# Tuning a minibinder against papillomavirus E6

The target was protein E6 from Firstpapillomavirinae: MPDNAFTSLSCLWCKNKLKRVDALRCELKDIQPVTRDGFVFAACTGCLELALWMERNVFPGIVVHPGDCSSNPPWITSLRIRCMYCGAKLTADEKDRHRYFEEPYVSFRGRVRGRCYDCCRDGTRPQYKQGASE

The starting minibinder was: NPDEKDKPPPDAAKLLREIKKLGASGNLAGKMSPKQRRQAIAVLRNLYRMLGEEVHDSDFPILQ

A model of the two together, with the target as the first chain:
Amino acid sequence: MPDNAFTSLSCLWCKNKLKRVDALRCELKDIQPVTRDGFVFAACTGCLELALWMERNVFPGIVVHPGDCSSNPPWITSLRIRCMYCGAKLTADEKDRHRYFEEPYVSFRGRVRGRCYDCCRDGTRPQYKQGASE
Amino acid sequence: NPDEKDKPPPDAAKLLREIKKLGASGNLAGKMSPKQRRQAIAVLRNLYRMLGEEVHDSDFPILQ
């Protein structure tokens, strides 16, 4: 298999060259490269997850309930929803998991986030808890 | 300032880890310095660009 578009890029934030697994993850997550000072960058897994951590801790979260219907409504099926922990785009099956287990989505400044299968299985990445202001 | 090789730029990943030490008590923006707030805006703008999400100047009043 040939290299992908991210194989030779560096992370925008830490400046390290992407590892092969990071380049693969950028492709799988449909990461858009960004240009800075004439150079093209992507994101390593660690920095991407730290940036997402910043989002959910800077902005107040707004709980978004998908409803309790037997199927997801069109605005969920057609919406690109990314995982709040890793940034992966949720598949239809992952959106079905949110509905089936009644797990809320969360919105940060209008960006709806959920949890992908891998992050759900992680054990250290809990579902969003509303009202956890301290 | 000039692009001298012996004068390293701030490491944004290091700053992200420093900001993470401030904690997630629901007032992270209030705990940030003005420099950290500017860097947080830059991080978040580039996050949204990489995720293919629209970026609006009105997204960041809590950091200003």
């Amino acid at each position: 298999m040939p290299d992908n578009a991210f194989t030779s890029l560096s992370c925008l934030w830490c400046k390290n060259k992407l590892k092969r697994v990071d380049a693969l993850r950028c492709e799988l997550k449909d990461i858009q490269p960004v240009t800075r000072d004439g150079f093209v960058f992507a994101a390593c897994t660690g920095c991407l997850e730290l940036a997402l951590w910043m989002e959910r801790n800077v902005f107040p979260g707004i709980v978004v309930h998908p409803g309790d219907c037997s199927s997801n409504p069109p605005w969920i099926t057609s919406l690109r929803i990314r995982c709040m922990y890793c940034g992966a785009k949720l598949t239809a099956d992952e959106k079905d998991r949110h509905r089936y287990f009644e797990e809320p989505y969360v919105s940060f400044r209008g960006r709806v986030r959920g949890r992908c299968y891998d992050c759900c299985r992680d054990g250290t990445r809990p579902q969003y808890k509303q009202g956890a202001s301290e | 300032n000039p692009d001298e090789k012996d004068k390293p730029p701030p490491d944004a990943a290091k700053l992200l880890r420093e900001i993470k030490k401030l904690g997630a008590s629901g007032n992270l923006a209030g705990k940030m310095s003005p420099k950290q707030r500017r860097q947080a805006i830059a991080v978040l703008r580039n996050l949204y660009r990489m995720l293919g999400e629209e970026v609006h100047d009105s997204d960041f009043p809590i950091l200003q």

Every structure and binding effect here was computed rather than measured, so each is at best a reasonable guess.

## The N-terminal loop and central helix

Following Lys7Arg/Asp11Asn/Ala40Ser in the binder, the complex showed improved predicted binding. Binder Lys7 had no steady partner, whereas arginine formed a salt bridge with E6 Asp37, a plausible source of the gain, though no swap was tested alone. Binder position 11 still only grazed the target, and Ser40 lay against E6 Met54 as alanine had. This design became the incumbent, the base for subsequent swaps.

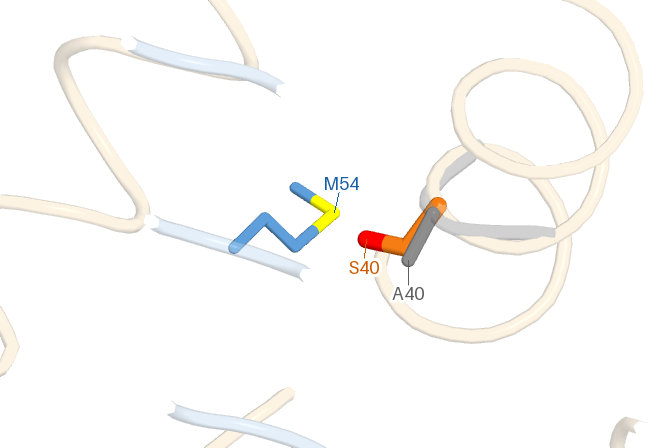
Ala40Ser beside E6 Met54, with the old side chain in gray, the new one in orange and target residues in blue. Here and below, any dashes link polar atoms that lie close in one sampled model; the text goes by what most predictions agree on, which may be fewer bonds.

Should Pro8Tyr/Val43Met/Leu47Val be made, the next prediction ran, recognition would deteriorate sharply. In the binder's central helix, Leu47 had rested on E6 Trp13, Ala51 and Leu52, and the shorter valine no longer reached the last of these. Binder Met43 gained E6 Ala51 and Met54, but Tyr8 loosened the hold on E6 Leu12. Extra bulk at one spot apparently could not replace lost packing elsewhere.

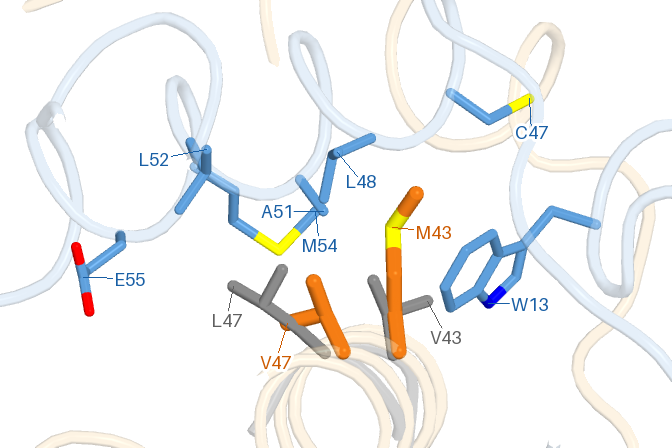
Leu47Val and Val43Met facing E6 Trp13, Ala51, Leu52 and Met54.

For Pro8Arg/Ala24Thr/Asp59Ser, the computed verdict was unfavorable. Binder Asp59 had made a salt bridge with E6 Arg111 and a backbone hydrogen bond with E6 Arg109, and the small, neutral serine kept neither. Binder Arg8 also let go of E6 Leu12, and the neighboring Arg7 lost its salt bridge. These losses presumably outweighed the new contact between binder Thr24 and E6 Trp53.

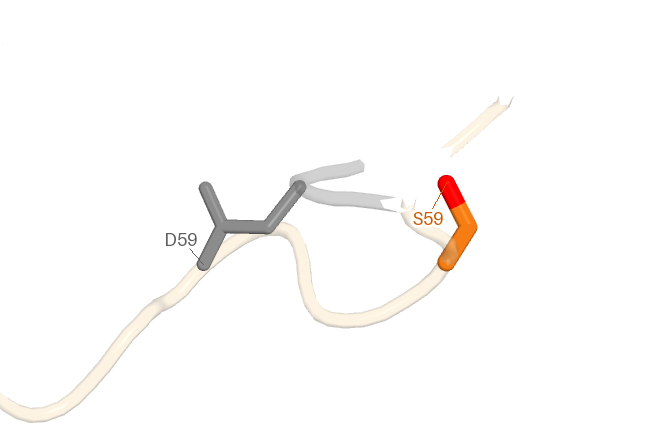
Asp59Ser, with the old binder laid onto the new pose and no E6 residue close enough to draw.

After Leu44Lys/Arg49Tyr/Gly52Ser, modelled binding was severely impaired, and the binder could not be placed reliably. Its Leu44 had nestled against E6 Met54, Glu55 and Phe59, so a charge in that largely greasy patch was a reasonable suspect. However, binder Arg49 had sat near E6 Arg36, and Gly52 had made a backbone hydrogen bond to E6 Arg80, so those swaps may also have mattered.

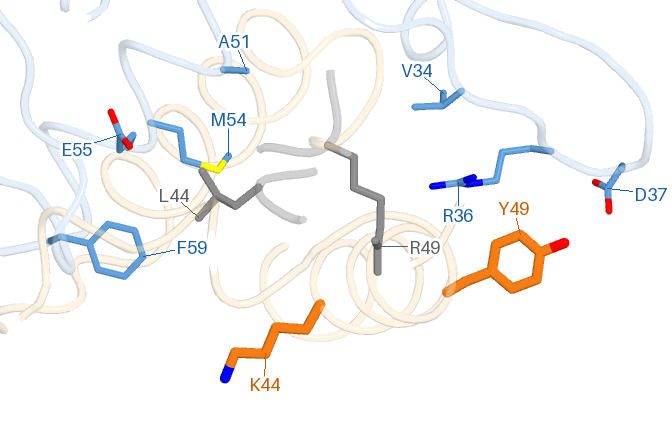
Leu44Lys and Arg49Tyr laid onto the earlier pose, near E6 Arg36, Met54, Glu55 and Phe59.

## The first helix and the arginine patch

With Ala12Met/Ala13Val/Asp59Glu, recognition was expected to deteriorate. Both alanines, in the binder's first helix, had made backbone hydrogen bonds to E6 Trp13. Those bonds vanished, although binder Met12 reached E6 Leu50 and Ala51. Since binder Glu59 preserved the aspartate's interactions, a disturbed fit of the first helix seemed the likelier cause.

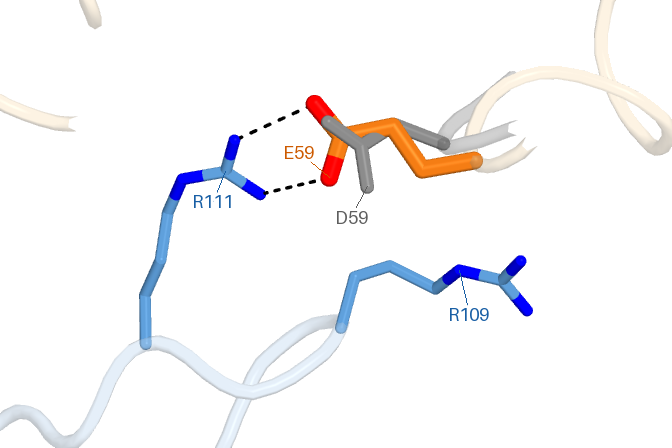
Asp59Glu alongside E6 Arg109 and Arg111.

Looking at Ala24His/Met50His/Glu53Trp, the predicted verdict was neutral, and the incumbent stayed. Binder His50 kept methionine's backbone bond to E6 Gln32 and much of its packing, while His24 remained peripheral. Binder Trp53 gave up salt bridges with E6 Arg111 and Arg113 but lay against both, and against E6 Arg82. Aromatic rings pack well on arginine, which may have offset the lost charge pairing.

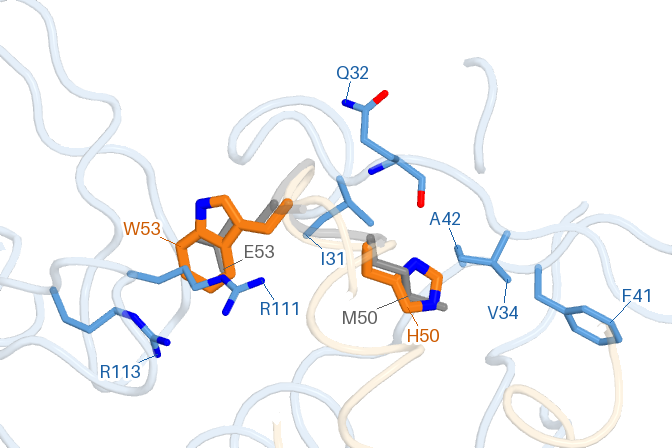
Met50His and Glu53Trp among E6 Ile31, Gln32, Val34, Arg111 and Arg113.

Following Ala13Lys/Arg17Asn/Leu28Met, the complex showed weaker computed binding. Binder Lys13 lost alanine's backbone bond to E6 Trp13 and its contact with E6 Cys14, suggesting that a long, charged side chain fitted poorly there. Binder Met28 added E6 Val58 to the leucine's partners, and position 17 only brushed E6 Leu50 either way.

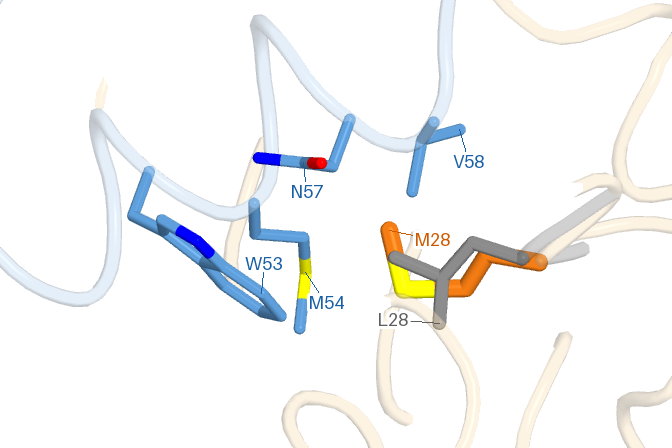
Leu28Met next to E6 Trp53, Met54, Asn57 and Val58.

Were Leu28Phe/Tyr48Phe/Glu53His made, recognition was forecast to fall steeply. Removing the hydroxyl of binder Tyr48 erased its hydrogen bond to E6 Glu55. Binder His53 made no salt bridges, and Phe28 traded E6 Trp53 for Val58. Because the Glu53Trp round had shed the same bridges at no net cost, suspicion fell more on the hydroxyl or the ring at position 28.

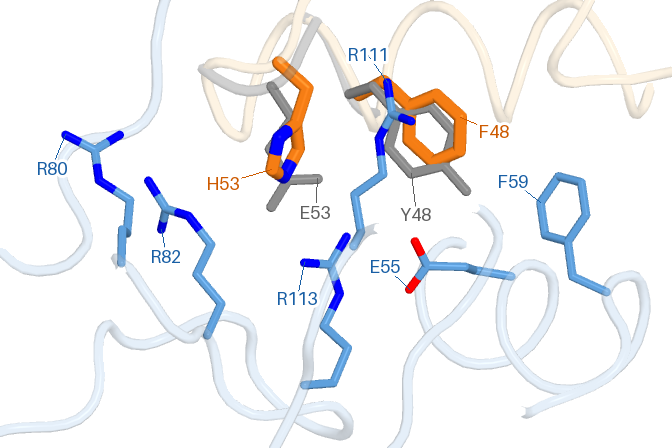
Tyr48Phe and Glu53His near E6 Glu55, Phe59, Arg111 and Arg113.

On Ala13Ser/Glu53Tyr/Phe60Tyr, the modelled verdict was unfavorable. Binder Ser13 retained alanine's contacts, and Tyr60 stayed against E6 Phe59. Binder Tyr53 exchanged the salt bridges for packing on the same arginines and a hydrogen bond to E6 Arg113. Given that tryptophan had seemed tolerable there, the contacts did not clearly explain the decline.

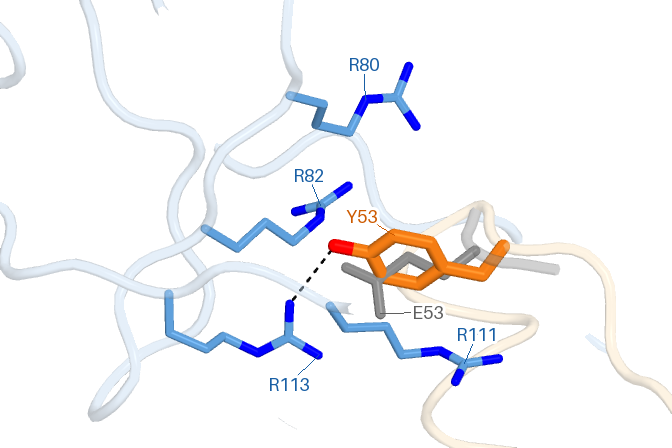
Glu53Tyr amid E6 Arg80, Arg82, Arg111 and Arg113.

## The connecting loops and their neighbors

After Leu16Ile/Ser25Gly/Glu54Leu, predicted binding was greatly impaired, with no trustworthy arrangement of the complex. Binder Leu16 had covered E6 Leu50 and Met54, Glu54 had made a backbone bond to E6 Arg111, and Ser25 had hardly met the target. Isoleucine branches close to the backbone and may have disrupted the helix's packing, but the cause remained unresolved.

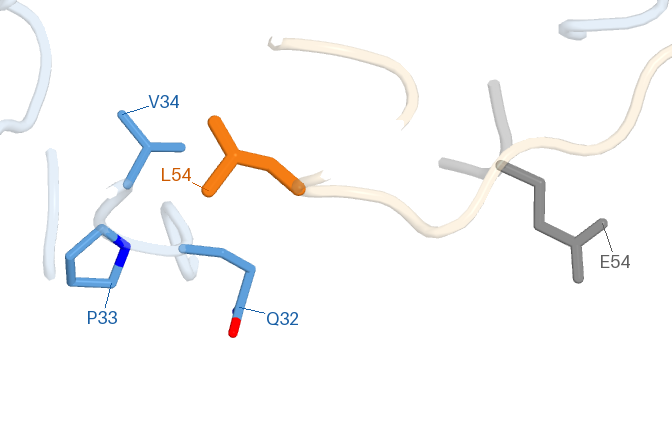
Glu54Leu superimposed on the earlier pose, with E6 Gln32, Pro33 and Val34.

With Gly52Asp/Glu54Asp/Leu63Val, recognition was predicted to decline. Binder Asp52 gained a salt bridge with E6 Arg80, and the backbone bond at position 54 moved from E6 Arg111 to Arg109. Meanwhile, the binder's last helix loosened: Val63 fell short of E6 Val58, and Ser58 and Asp59 of the binder lost their bonds to the arginines. The new ion pair apparently did not cover that cost.

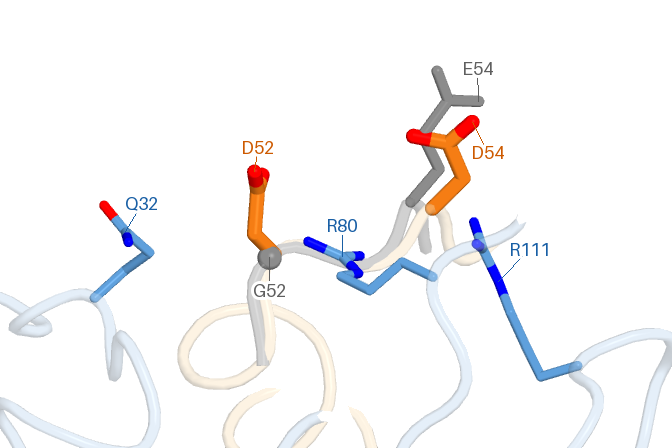
Gly52Asp and Glu54Asp beside E6 Gln32, Arg80 and Arg111.

For Arg7Lys/Ala24Gln/Leu28Phe, the computed verdict was strongly unfavorable. Returning binder position 7 to lysine removed the salt bridge with E6 Asp37, and Gln24 found no lasting partner. Binder Phe28 touched E6 Trp53, Asn57 and Val58, yet had now featured in two large setbacks. The ring may suit that loop poorly, though the contacts alone did not account for so big a drop.

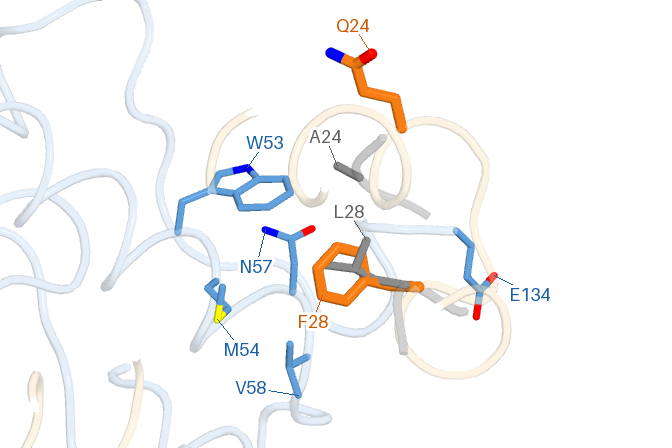
Leu28Phe and Ala24Gln near E6 Trp53, Asn57, Val58 and Glu134.

## The hydrophobic face around E6 Trp13 and Met54

Following Ile19Glu/Tyr48Arg/Leu51Lys, the complex showed far poorer modelled binding and no dependable docking geometry. Binder Ile19 had leaned on E6 Met54, Tyr48 on E6 Glu55 and Arg111, and Leu51 on E6 Arg82. An acid against methionine and positive charges beside arginines could each have been costly.

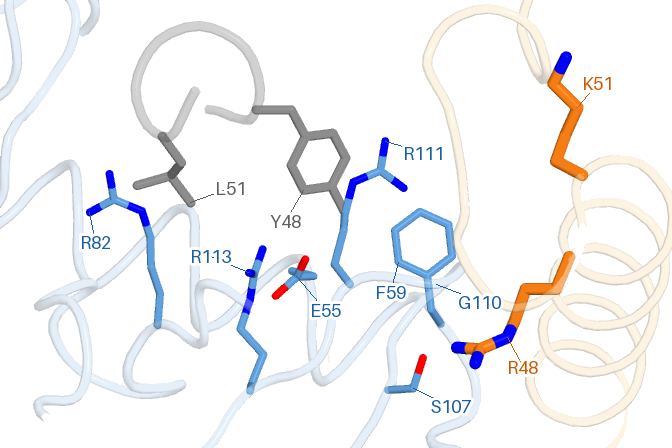
Leu51Lys and Tyr48Arg laid onto the earlier pose, near E6 Glu55, Arg82, Arg111 and Arg113.

Should Ala13Phe/Ala24Gly/Leu47Tyr be made, the prediction went, recognition would worsen. Both rings found extra partners, binder Phe13 reaching E6 Cys47 and binder Tyr47 reaching E6 Leu48, while Gly24 stayed marginal. However, binder Ala12 lost its backbone bond to E6 Trp13, and Leu44 and Tyr48 of the central helix lost some packing. The added bulk may have nudged these neighbors out of place.

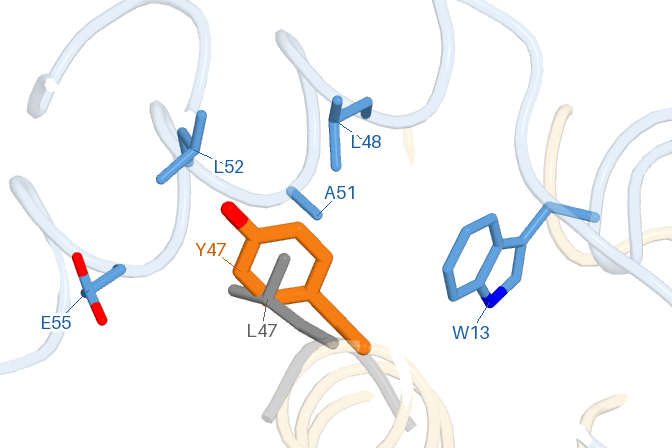
Leu47Tyr facing E6 Trp13, Leu48, Ala51 and Leu52.

Looking at Leu16Phe/Ala24Gly/Pro61Glu, the predicted verdict was favorable, and all three swaps entered the incumbent. Binder Phe16 kept E6 Leu50 and Met54 and added E6 Trp13 and Cys47, probably filling that hydrophobic surface more fully. Binder Gly24 only skimmed the target, and Glu61 had no stable contact. The binder's Glu4 and Asp6 also gained backbone bonds to E6 Asp37, while its Ala13 lost its hold, so the ring could not take sole credit.

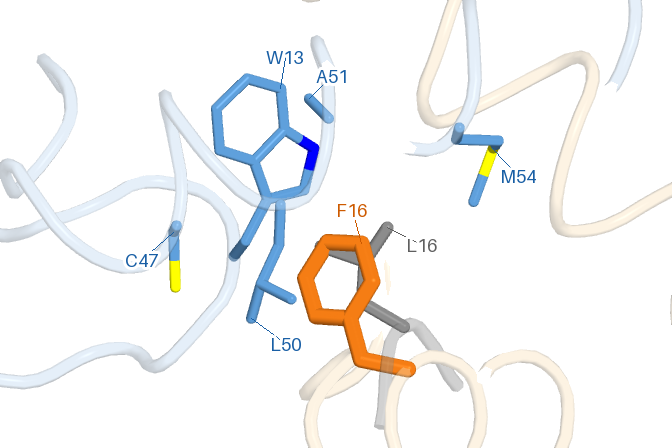
Leu16Phe among E6 Trp13, Cys47, Leu50, Ala51 and Met54.

After Arg7Trp/Ala12Ser/Phe16Trp, computed binding was impaired relative to the new incumbent. Binder Trp16 gained E6 Ala51 but lost E6 Trp13 and Cys47, as though the larger ring could not sit the same way. Binder Ser12 still hydrogen-bonded to E6 Trp13. The binder's Trp7 settled on E6 Leu12 and Arg36, while its loop lost the backbone bonds to E6 Asp37.

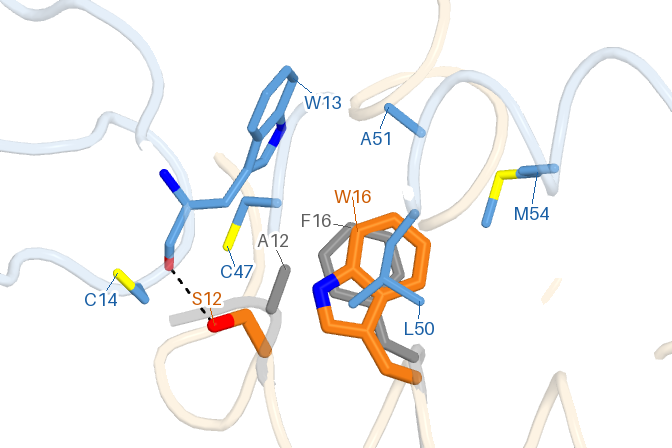
Phe16Trp and Ala12Ser beside E6 Trp13, Cys14, Leu50 and Met54.

With Asp3Glu/Val43Ile/Glu54Pro, recognition was expected to continue about unaltered, and the swaps were not kept. Binder Ile43 held E6 Trp13 and Met54 but not Ala51, and Pro54 made a backbone bond to E6 Arg111 instead of Arg109. Binder Glu3 eased away from E6 Arg36, and the loop's bonds to E6 Asp37 disappeared again. New packing by binder Pro8, Phe16 and Tyr48 may have compensated.

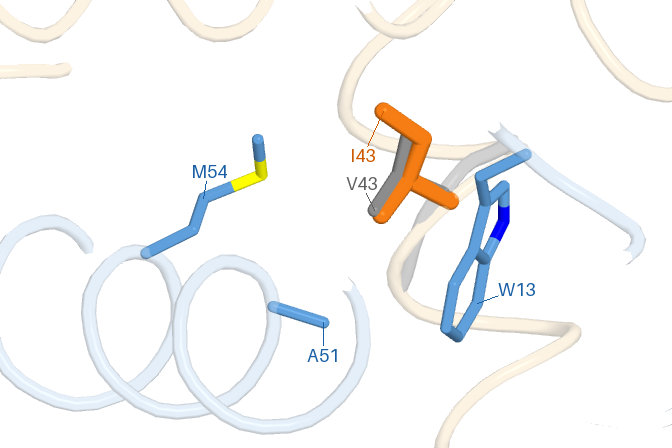
Val43Ile next to E6 Trp13, Ala51 and Met54.

## The whole interface

The best design came from round fifteen and carried Lys7Arg/Asp11Asn/Leu16Phe/Ala24Gly/Ala40Ser/Pro61Glu. It was predicted to bind better than the start, through a confidently modelled interface.

Its sequence was: NPDEKDRPPPNAAKLFREIKKLGGSGNLAGKMSPKQRRQSIAVLRNLYRMLGEEVHDSDFEILQ

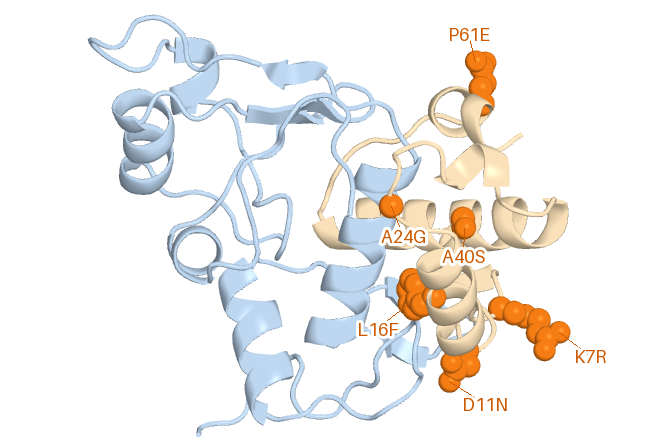
The final complex, with E6 in pale blue, the binder in pale orange and side chains that differ from the start as orange spheres.

Because swaps always came in groups, the preferences at single positions are inferences. Above all, the predictions favored well-fitted hydrophobic cover for E6 Trp13, Leu50, Ala51, Met54 and Phe59. On the binder, that meant phenylalanine at 16, valine or isoleucine at 43, and aliphatic residues at 19, 44 and 47. Alanines at 12 and 13, proline at 8 and leucines at 28 and 63 were best left in place.

Around that core, the predictions favored binder Tyr48, whose hydroxyl could bond to E6 Glu55, and methionine or histidine at 50, with its backbone paired to E6 Gln32. The target's arginine patch suited Leu51 and an acid, or possibly tryptophan, at binder position 53. Arginine at binder position 7 accompanied both gains, although its salt bridge did not persist.

The changes to avoid, by these predictions, were charges at binder positions 19, 44, 48 and 51, phenylalanine at 28, larger residues at 13, and isoleucine or tryptophan at 16. Side chains that touched more of E6 often belonged to poorer designs, so each new contact has to be weighed against what the rest of the binder gives up.